# Fitting a two-helix minibinder to a MarR regulator

Let us begin with a tryptophan, its broad indole ring offering both a flat surface to lean on and an NH for hydrogen bonding. It sat on a helix of our target, a MarR family transcriptional regulator from Tsukamurella paurometabola.

Here is the target: MVAERHLALARSRDNRLRLAHLRIFSMLMDGPLRAVHIAARLAATKQTVGPVIDELVAWNYLTRTVDPRDRRARILDFTDEGRDLVDALVSLADEMEDEWRALLGPDVLETCRTALWRIIDSQNPLSP

And here is the starting minibinder, 64 residues long: MKTKEEKKEKVIKYLVAYLKFALEYIKQALDNPKFKNRKELREWFDEKLKLALIKALYDVPENE

Backbone model:
């Protein structure tokens, strides 16, 4: 399974990493988030995700800084080491697409992607 | 070890999660058109679909 390969890649760099840590990473791939928003996206409580976040901060994969607009909130983002691991995990996305391409055929996958794009394109003022 | 029905259920769960994340990116593109041209928007979207795949893999519970 592709998820097993991602975990194996992460664990080859640091054998303390678990799937729970990778789920946190996936939520932060679009940019920094507050811990409460990470918990909400994972359908979990702050109590559940907090210890996982604490480990990642302690292991130097994440930074935790005060939100200047709300002193009680903390913003989480990647350190350079966290970014490097995420980049390696993202590079496996091409392999995932190749597996789907093999399953569906190259024309079917591209047709699905184009259909999703046409929703955006049809409403975009930049379209011809 | 897993039955045909259990494998089918997991595929469906992955597809649902993938579409959830892809639709969130579609919404972002429609609500906040900050891109300079059509080519930039398409390239952004193609990259976000790759992230949606990764997010979907980790969003499905169980089976490490």
């Amino acid at each position: 399974m592709v998820a097993e390969r991602h975990l194996a890649l992460a664990r080859s760099r640091d054998n303390r990493l678990r799937l729970a840590h990778l789920r946190i990473f996936s939520m932060l791939m679009d940019g920094p988030l507050r811990a409460v928003h990470i918990a909400a996206r994972l359908a979990a409580t702050k109590q559940t995700v907090g210890p996982v976040i604490d480990e990642l901060v302690a292991w130097n994969y994440l930074t935790r800084t005060v939100d200047p607009r709300d002193r009680r909130a903390r913003i989480l983002d990647f350190t350079d080491e966290g970014r490097d691991l995420v980049d390696a995990l993202v590079s496996l996305a091409d392999e995932m697409e190749d597996e789907w391409r093999a399953l569906l055929g190259p024309d079917v996958l591209e047709t699905c992607r184009t259909a999703l794009w046409r929703i955006i394109d049809s409403q975009n003022p930049l379209s011809p | 070890m897993k039955t045909k029905e259990e494998k089918k259920e997991k595929v469906i769960k992955y597809l649902v999660a993938y579409l959830k994340f892809a639709l969130e990116y579609i919404k972002q593109a429609l609500d906040n058109p900050k891109f300079k041209n059509r080519k930039e928007l398409r390239e952004w979207f193609d990259e976000k679909l790759k992230l949606a795949l990764i997010k979907a893999l980790y969003d499905v519970p169980e089976n490490e």

That tryptophan was the target's Trp117, and the binder's Arg38, Leu41, Arg42 and Phe45 all gathered around it. Nothing here was measured: the structures and outcomes were all computational predictions. Each mutant was made from the running best and compared with it.

## Around the target's Trp117

The first mutant combined Y25D, A29Q, N37D and R38E, and it ranked lower than the start. On the binder's first helix, Tyr25 had hydrogen-bonded to the target's Asp30 and Ala29 had rested on Ile120. Binder Asn37, in the loop, had grazed target Leu126, while Arg38 had formed a salt bridge with target Asp121. The mutant could not be placed reliably. Acids facing acids may have hurt, but no replacement was isolated.

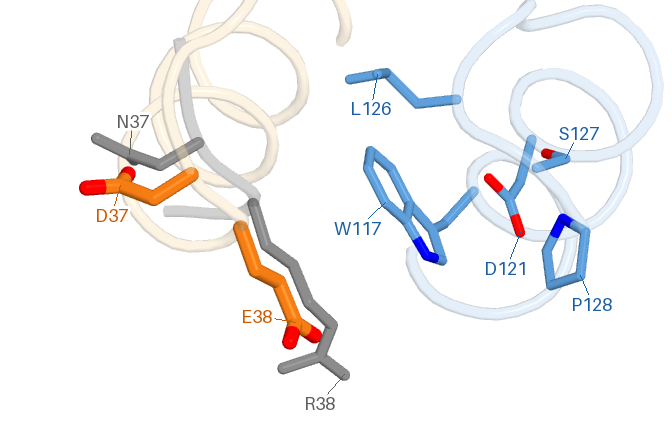
R38E and N37D near target Trp117, Asp121 and Leu126, with old side chains gray, new ones orange and target residues blue. Each close-up shows one of several predicted models, with close polar atoms joined by dashes; the discussion ignores those that don't recur across predictions.

L30I, F45E, L53G and E64R together were predicted to destabilize the complex. On the second helix, Phe45 had covered the target's Leu116, Trp117 and Ile120, and Leu53 its Glu97 and Trp100. Binder Leu30 had met target Gln123, and Glu64 had skimmed target Glu4. With no dependable structure, lost hydrophobic packing was only a plausible explanation.

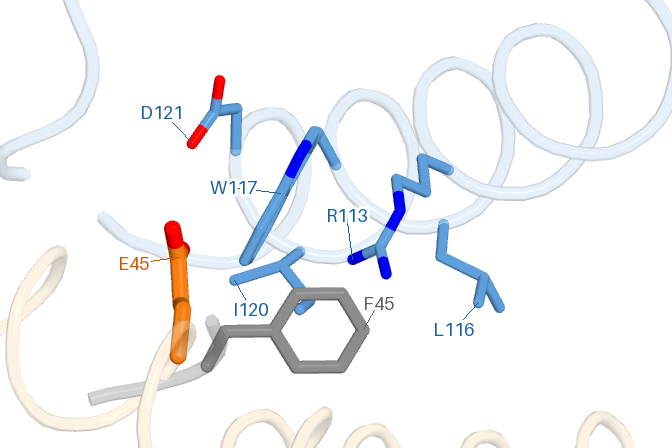
F45E beside the target's Leu116, Trp117 and Ile120.

## Facing the target's N-terminal region

D59E left the ranking about where it was. Late in the second helix, the aspartate had lacked a steady partner, whereas the longer glutamate reached the target's Arg23. This salt bridge brought no clear gain, perhaps because water competed for both charges.

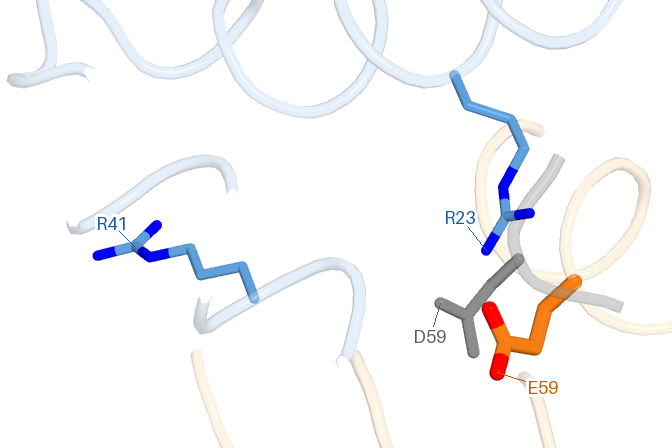
D59E with the target's Arg23 and Arg41.

With Y14F, the design was about as likely to bind, by the model. This first-helix ring lost its hydroxyl and exchanged the target's Met1 for Trp100, apparently an even trade of nonpolar contacts.

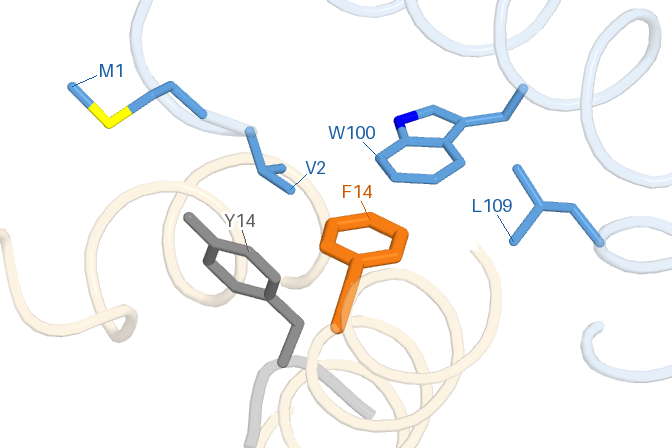
Y14F among the target's Met1, Val2 and Trp100.

F21M had no appreciable effect on predicted stability. Phe21, on the first helix, had only brushed the target's Met27, and methionine found no lasting partner, so there was probably little to lose.

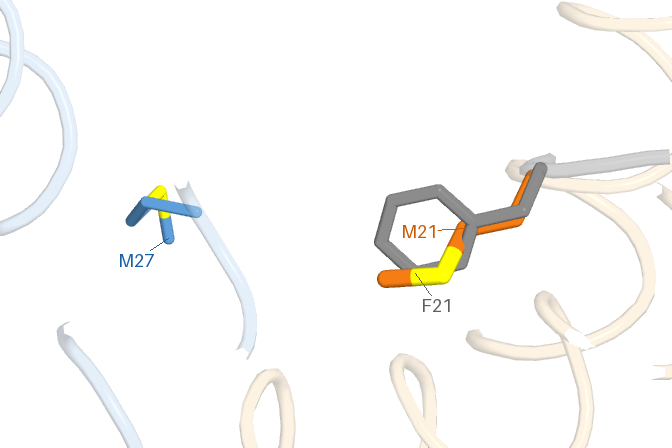
F21M next to the target's Met27.

Next came L51S, which ranked roughly level with the running best. The second-helix leucine had lain against the target's Met29, while serine scarcely reached Met29 and Asp30. That piece of packing seemed dispensable.

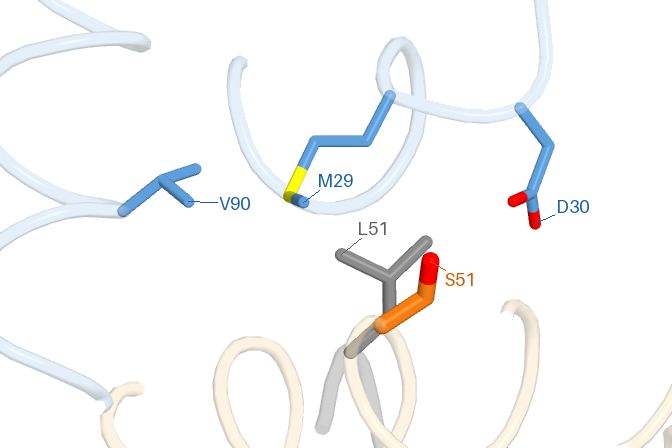
L51S near the target's Met29, Asp30 and Val90.

The mutant carrying Y14H, R42Q, L53S and Y58E was less likely to bind, by the model. Tyr58, on the second helix, had nestled among the target's His6, Leu19, Leu22, Arg23 and Ser26, hydrogen-bonding to His6. The other replaced residues had touched target Met1, Trp117, Glu97 and Trp100. No trustworthy arrangement emerged, and the blame could not be apportioned.

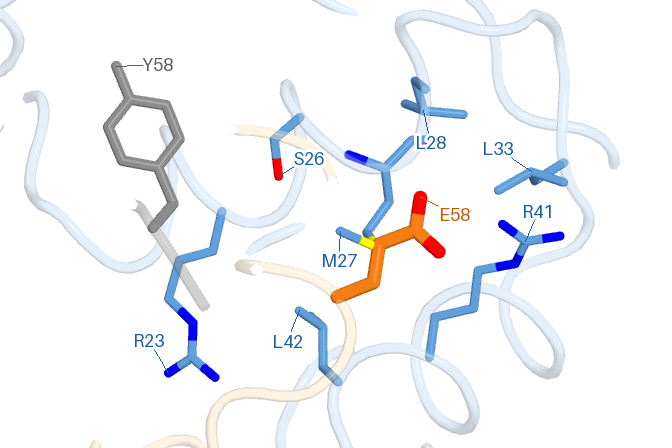
Y58E laid onto the earlier design's pose, near target Arg23, Ser26 and Arg41.

E64D made little difference to the ranking. The binder's terminal glutamate had hardly touched the target's Glu4, and the shorter aspartate held no steady contact. The starting design was still the running best.

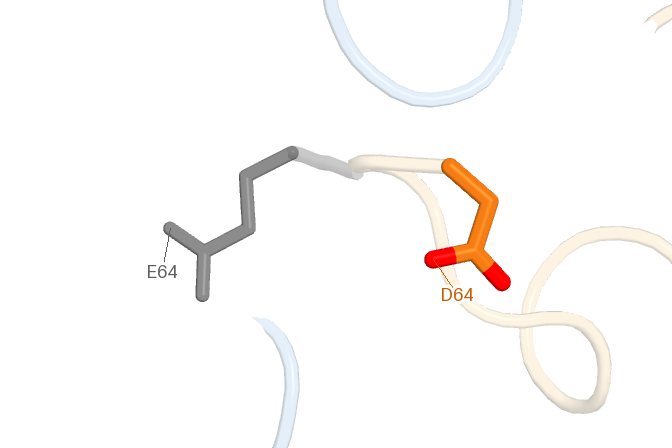
E64D with the old binder laid onto the new pose and no target residue close enough to draw.

## Along the target's Trp100 to Trp117 stretch, and across to Arg23

R42E was predicted to stabilize the complex and became the running best. Both the old and new side chains leaned on the target's Trp117 from the second helix, so that contact did not explain the gain. Elsewhere, the binder's Ala22 and Leu23 settled onto target Leu116, and its Ile26 onto Ile119, while its Ala29 and Leu41 left Ile120. The charge reversal may have let the first helix seat differently.

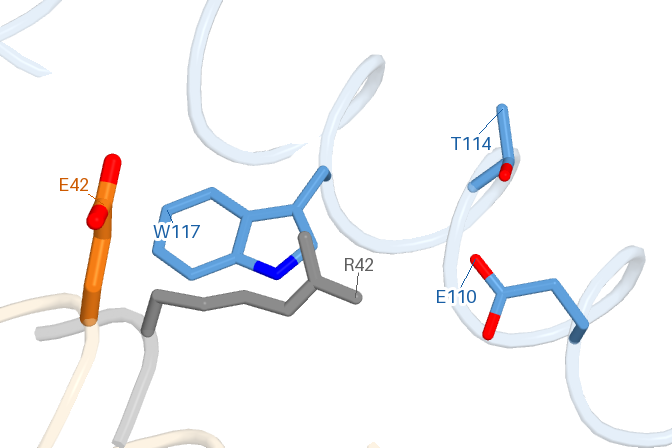
R42E beside the target's Glu110, Thr114 and Trp117.

On that background, Y18F ranked far lower. Tyr18, on the first helix, had pressed against the target's Trp100, but phenylalanine merely grazed Leu116. The binder's Leu19, Ala22 and Leu23 also lost their hold on target Cys112 and Leu116. Since only a hydroxyl had been removed, that group presumably helped position the helix.

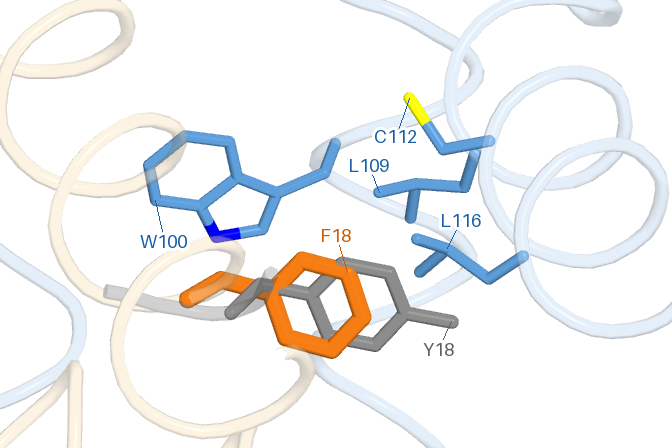
Y18F among the target's Trp100, Leu109, Cys112 and Leu116.

Y58E, now by itself, made binding much less likely, by the model. The mutant had no reliable placement, so we can reason only from the tyrosine's old surroundings. A carboxylate was probably a poor occupant for a site lined by the target's Leu19 and Leu22, even with its Arg23 nearby.

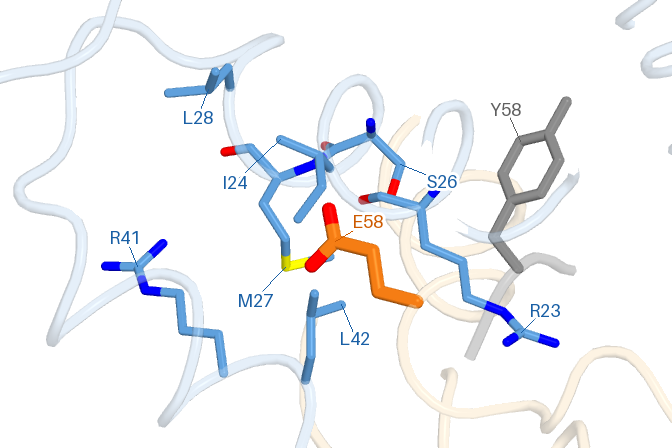
Y58E laid onto the earlier design's pose, with target Arg23, Ile24, Ser26 and Met27.

D46S was predicted to destabilize the complex. From the second helix, Asp46 had formed a salt bridge with the target's Arg113, and the short, neutral serine kept no steady contact. The binder's Ala22 and Leu23 also slipped off target Leu116, suggesting that this charge pair supported the neighbouring packing.

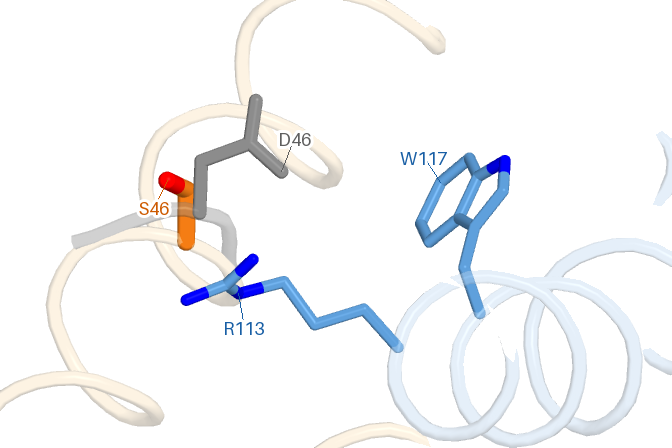
D46S with the target's Arg113 and Trp117.

Y14Q ranked higher and was carried forward alongside R42E. In the running best, Tyr14 had lain against the target's Trp100. Glutamine preserved that contact and added a hydrogen bond, while the binder's Lys50 and Leu53 gained packing around target Ala93. An amide can pair with an indole NH, which may be why glutamine helped where phenylalanine had not.

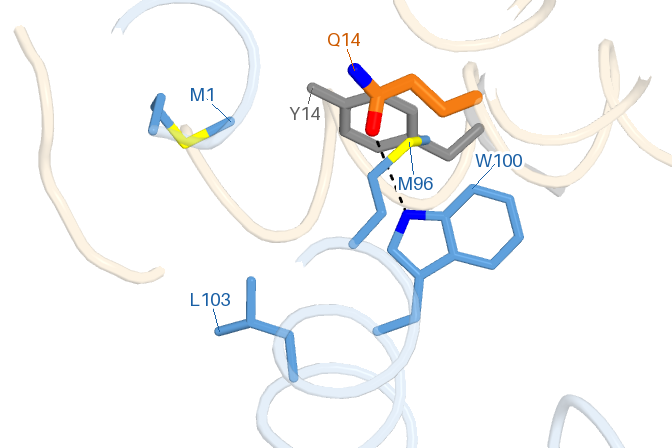
Y14Q near the target's Met96, Trp100 and Leu103.

Repeated on this new running best, Y18F was predicted to destabilize the complex severely. This time the ring stayed on the target's Trp100, although the binder's Ala22, Leu53 and Ile54 lost contact with target Leu116, Ala93 and His6, respectively. The local contacts did not explain so large a loss, but the hydroxyl was again implicated.

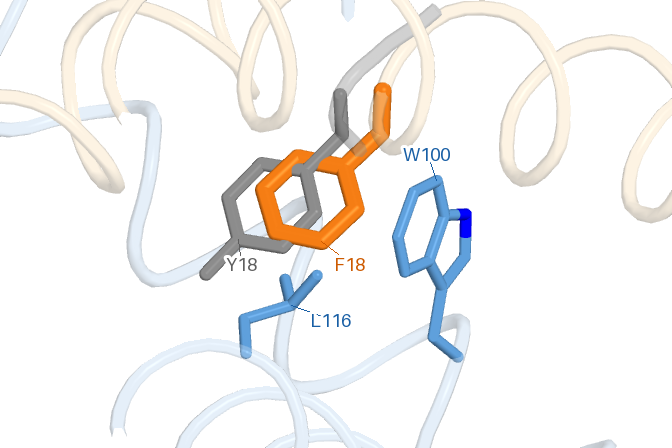
Y18F with the target's Trp100 and Leu116.

L19E left the design far less likely to bind, by the model. The binder's Leu19 had sat against the target's Cys112 from the first helix, and glutamate hardly reached it. The likely cost was putting a charge, which prefers water, against a nonpolar patch.

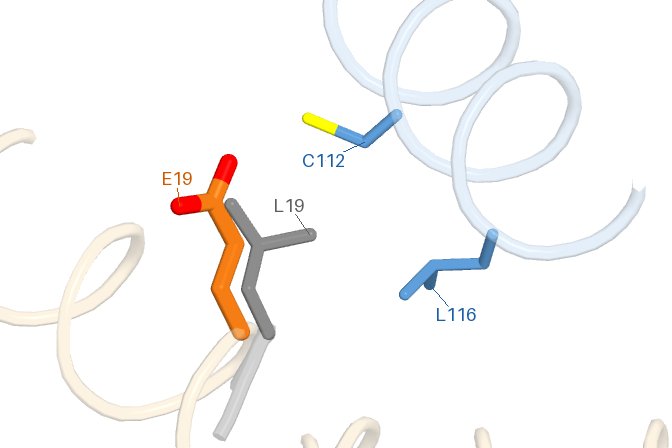
L19E beside the target's Cys112 and Leu116.

## From the target's His6 and Leu22 to Ile120

A29I, D46E, Y58I and D59E together ranked higher, and all were carried forward. Binder Ile29 reached the target's Ile120, which alanine had no longer held. Glu46 kept the salt bridge to target Arg113, and Glu59 had no steady partner. Ile58 gave up tyrosine's hydrogen bonds but stayed against target Leu22, Arg23 and Ser26, while the binder's Leu57 and Glu62 gained backbone hydrogen bonds to target His6 and Glu4. No single replacement could take the credit, though position 58 evidently could do without an aromatic ring.

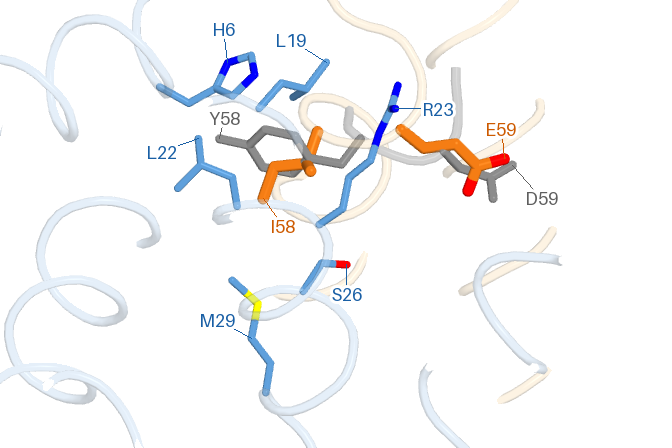
Y58I and D59E near the target's His6, Leu22, Arg23 and Ser26.

With I26V, L51V, L57V and I58L, predicted stability was essentially unchanged, so the running best stood. Binder Val26 kept the target's Leu116 and Ile120 and added Ile119, and Val51 stayed on target Met29. Val57 lost the backbone hydrogen bond to target His6 but gained its Val2 and Ala3. Leu58 retained target Leu22 and made a backbone hydrogen bond to Arg23. These exchanges among aliphatic side chains were either tolerated or offset one another.

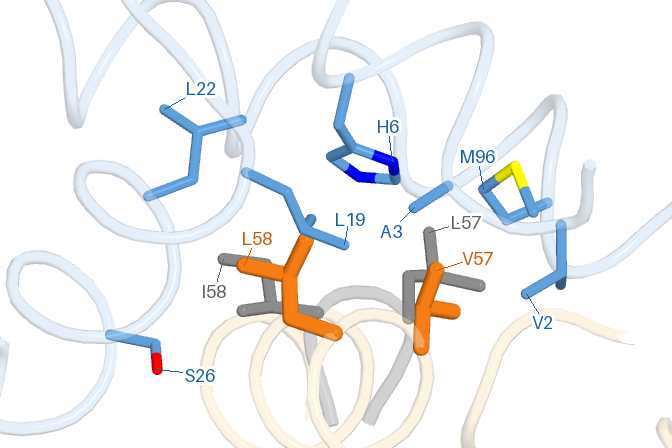
I58L and L57V among the target's Val2, Ala3, His6, Leu22 and Met96.

## The whole interface

The overall best design carried Y14Q, A29I, R42E, D46E, Y58I and D59E. It ranked far higher than the start, and its interface was predicted with confidence.

Its sequence was: MKTKEEKKEKVIKQLVAYLKFALEYIKQILDNPKFKNRKELEEWFEEKLKLALIKALIEVPENE

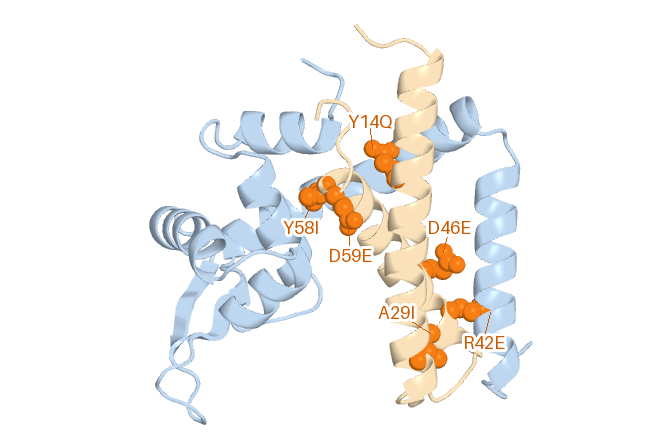
The whole final complex, with the target pale blue, the binder pale orange and side chains that differ from the start as orange spheres.

So what did this target want? The predictions favored a largely nonpolar face on the first helix, with binder Val11, Leu15, Leu19, Ala22, Leu23, Ile26 and Ile29 running along the target from Trp100 past Cys112 and Leu116 to Ile120. Within that face they favored glutamine at position 14, hydrogen-bonded to target Trp100, and tyrosine at 18. In the final complex Tyr18 hydrogen-bonded to target Arg113, a possible reason its hydroxyl mattered.

On the second helix, the predictions favored glutamate at 42 against target Trp117, an acid at 46 for Arg113, and a sizeable hydrophobic side chain at 58 against Leu22. The binder's Phe45, Leu53 and Ile54 supplied further packing, its Arg38 paired with target Asp121, and its Lys48 and Lys55 with Asp30, though none of these was tested alone. Binder positions 21, 51, 59 and 64 tolerated the replacements tried singly there. The changes to avoid, by the model, were glutamate at 19 or 58, loss of the acid at 46, and removal of the hydroxyl from Tyr18.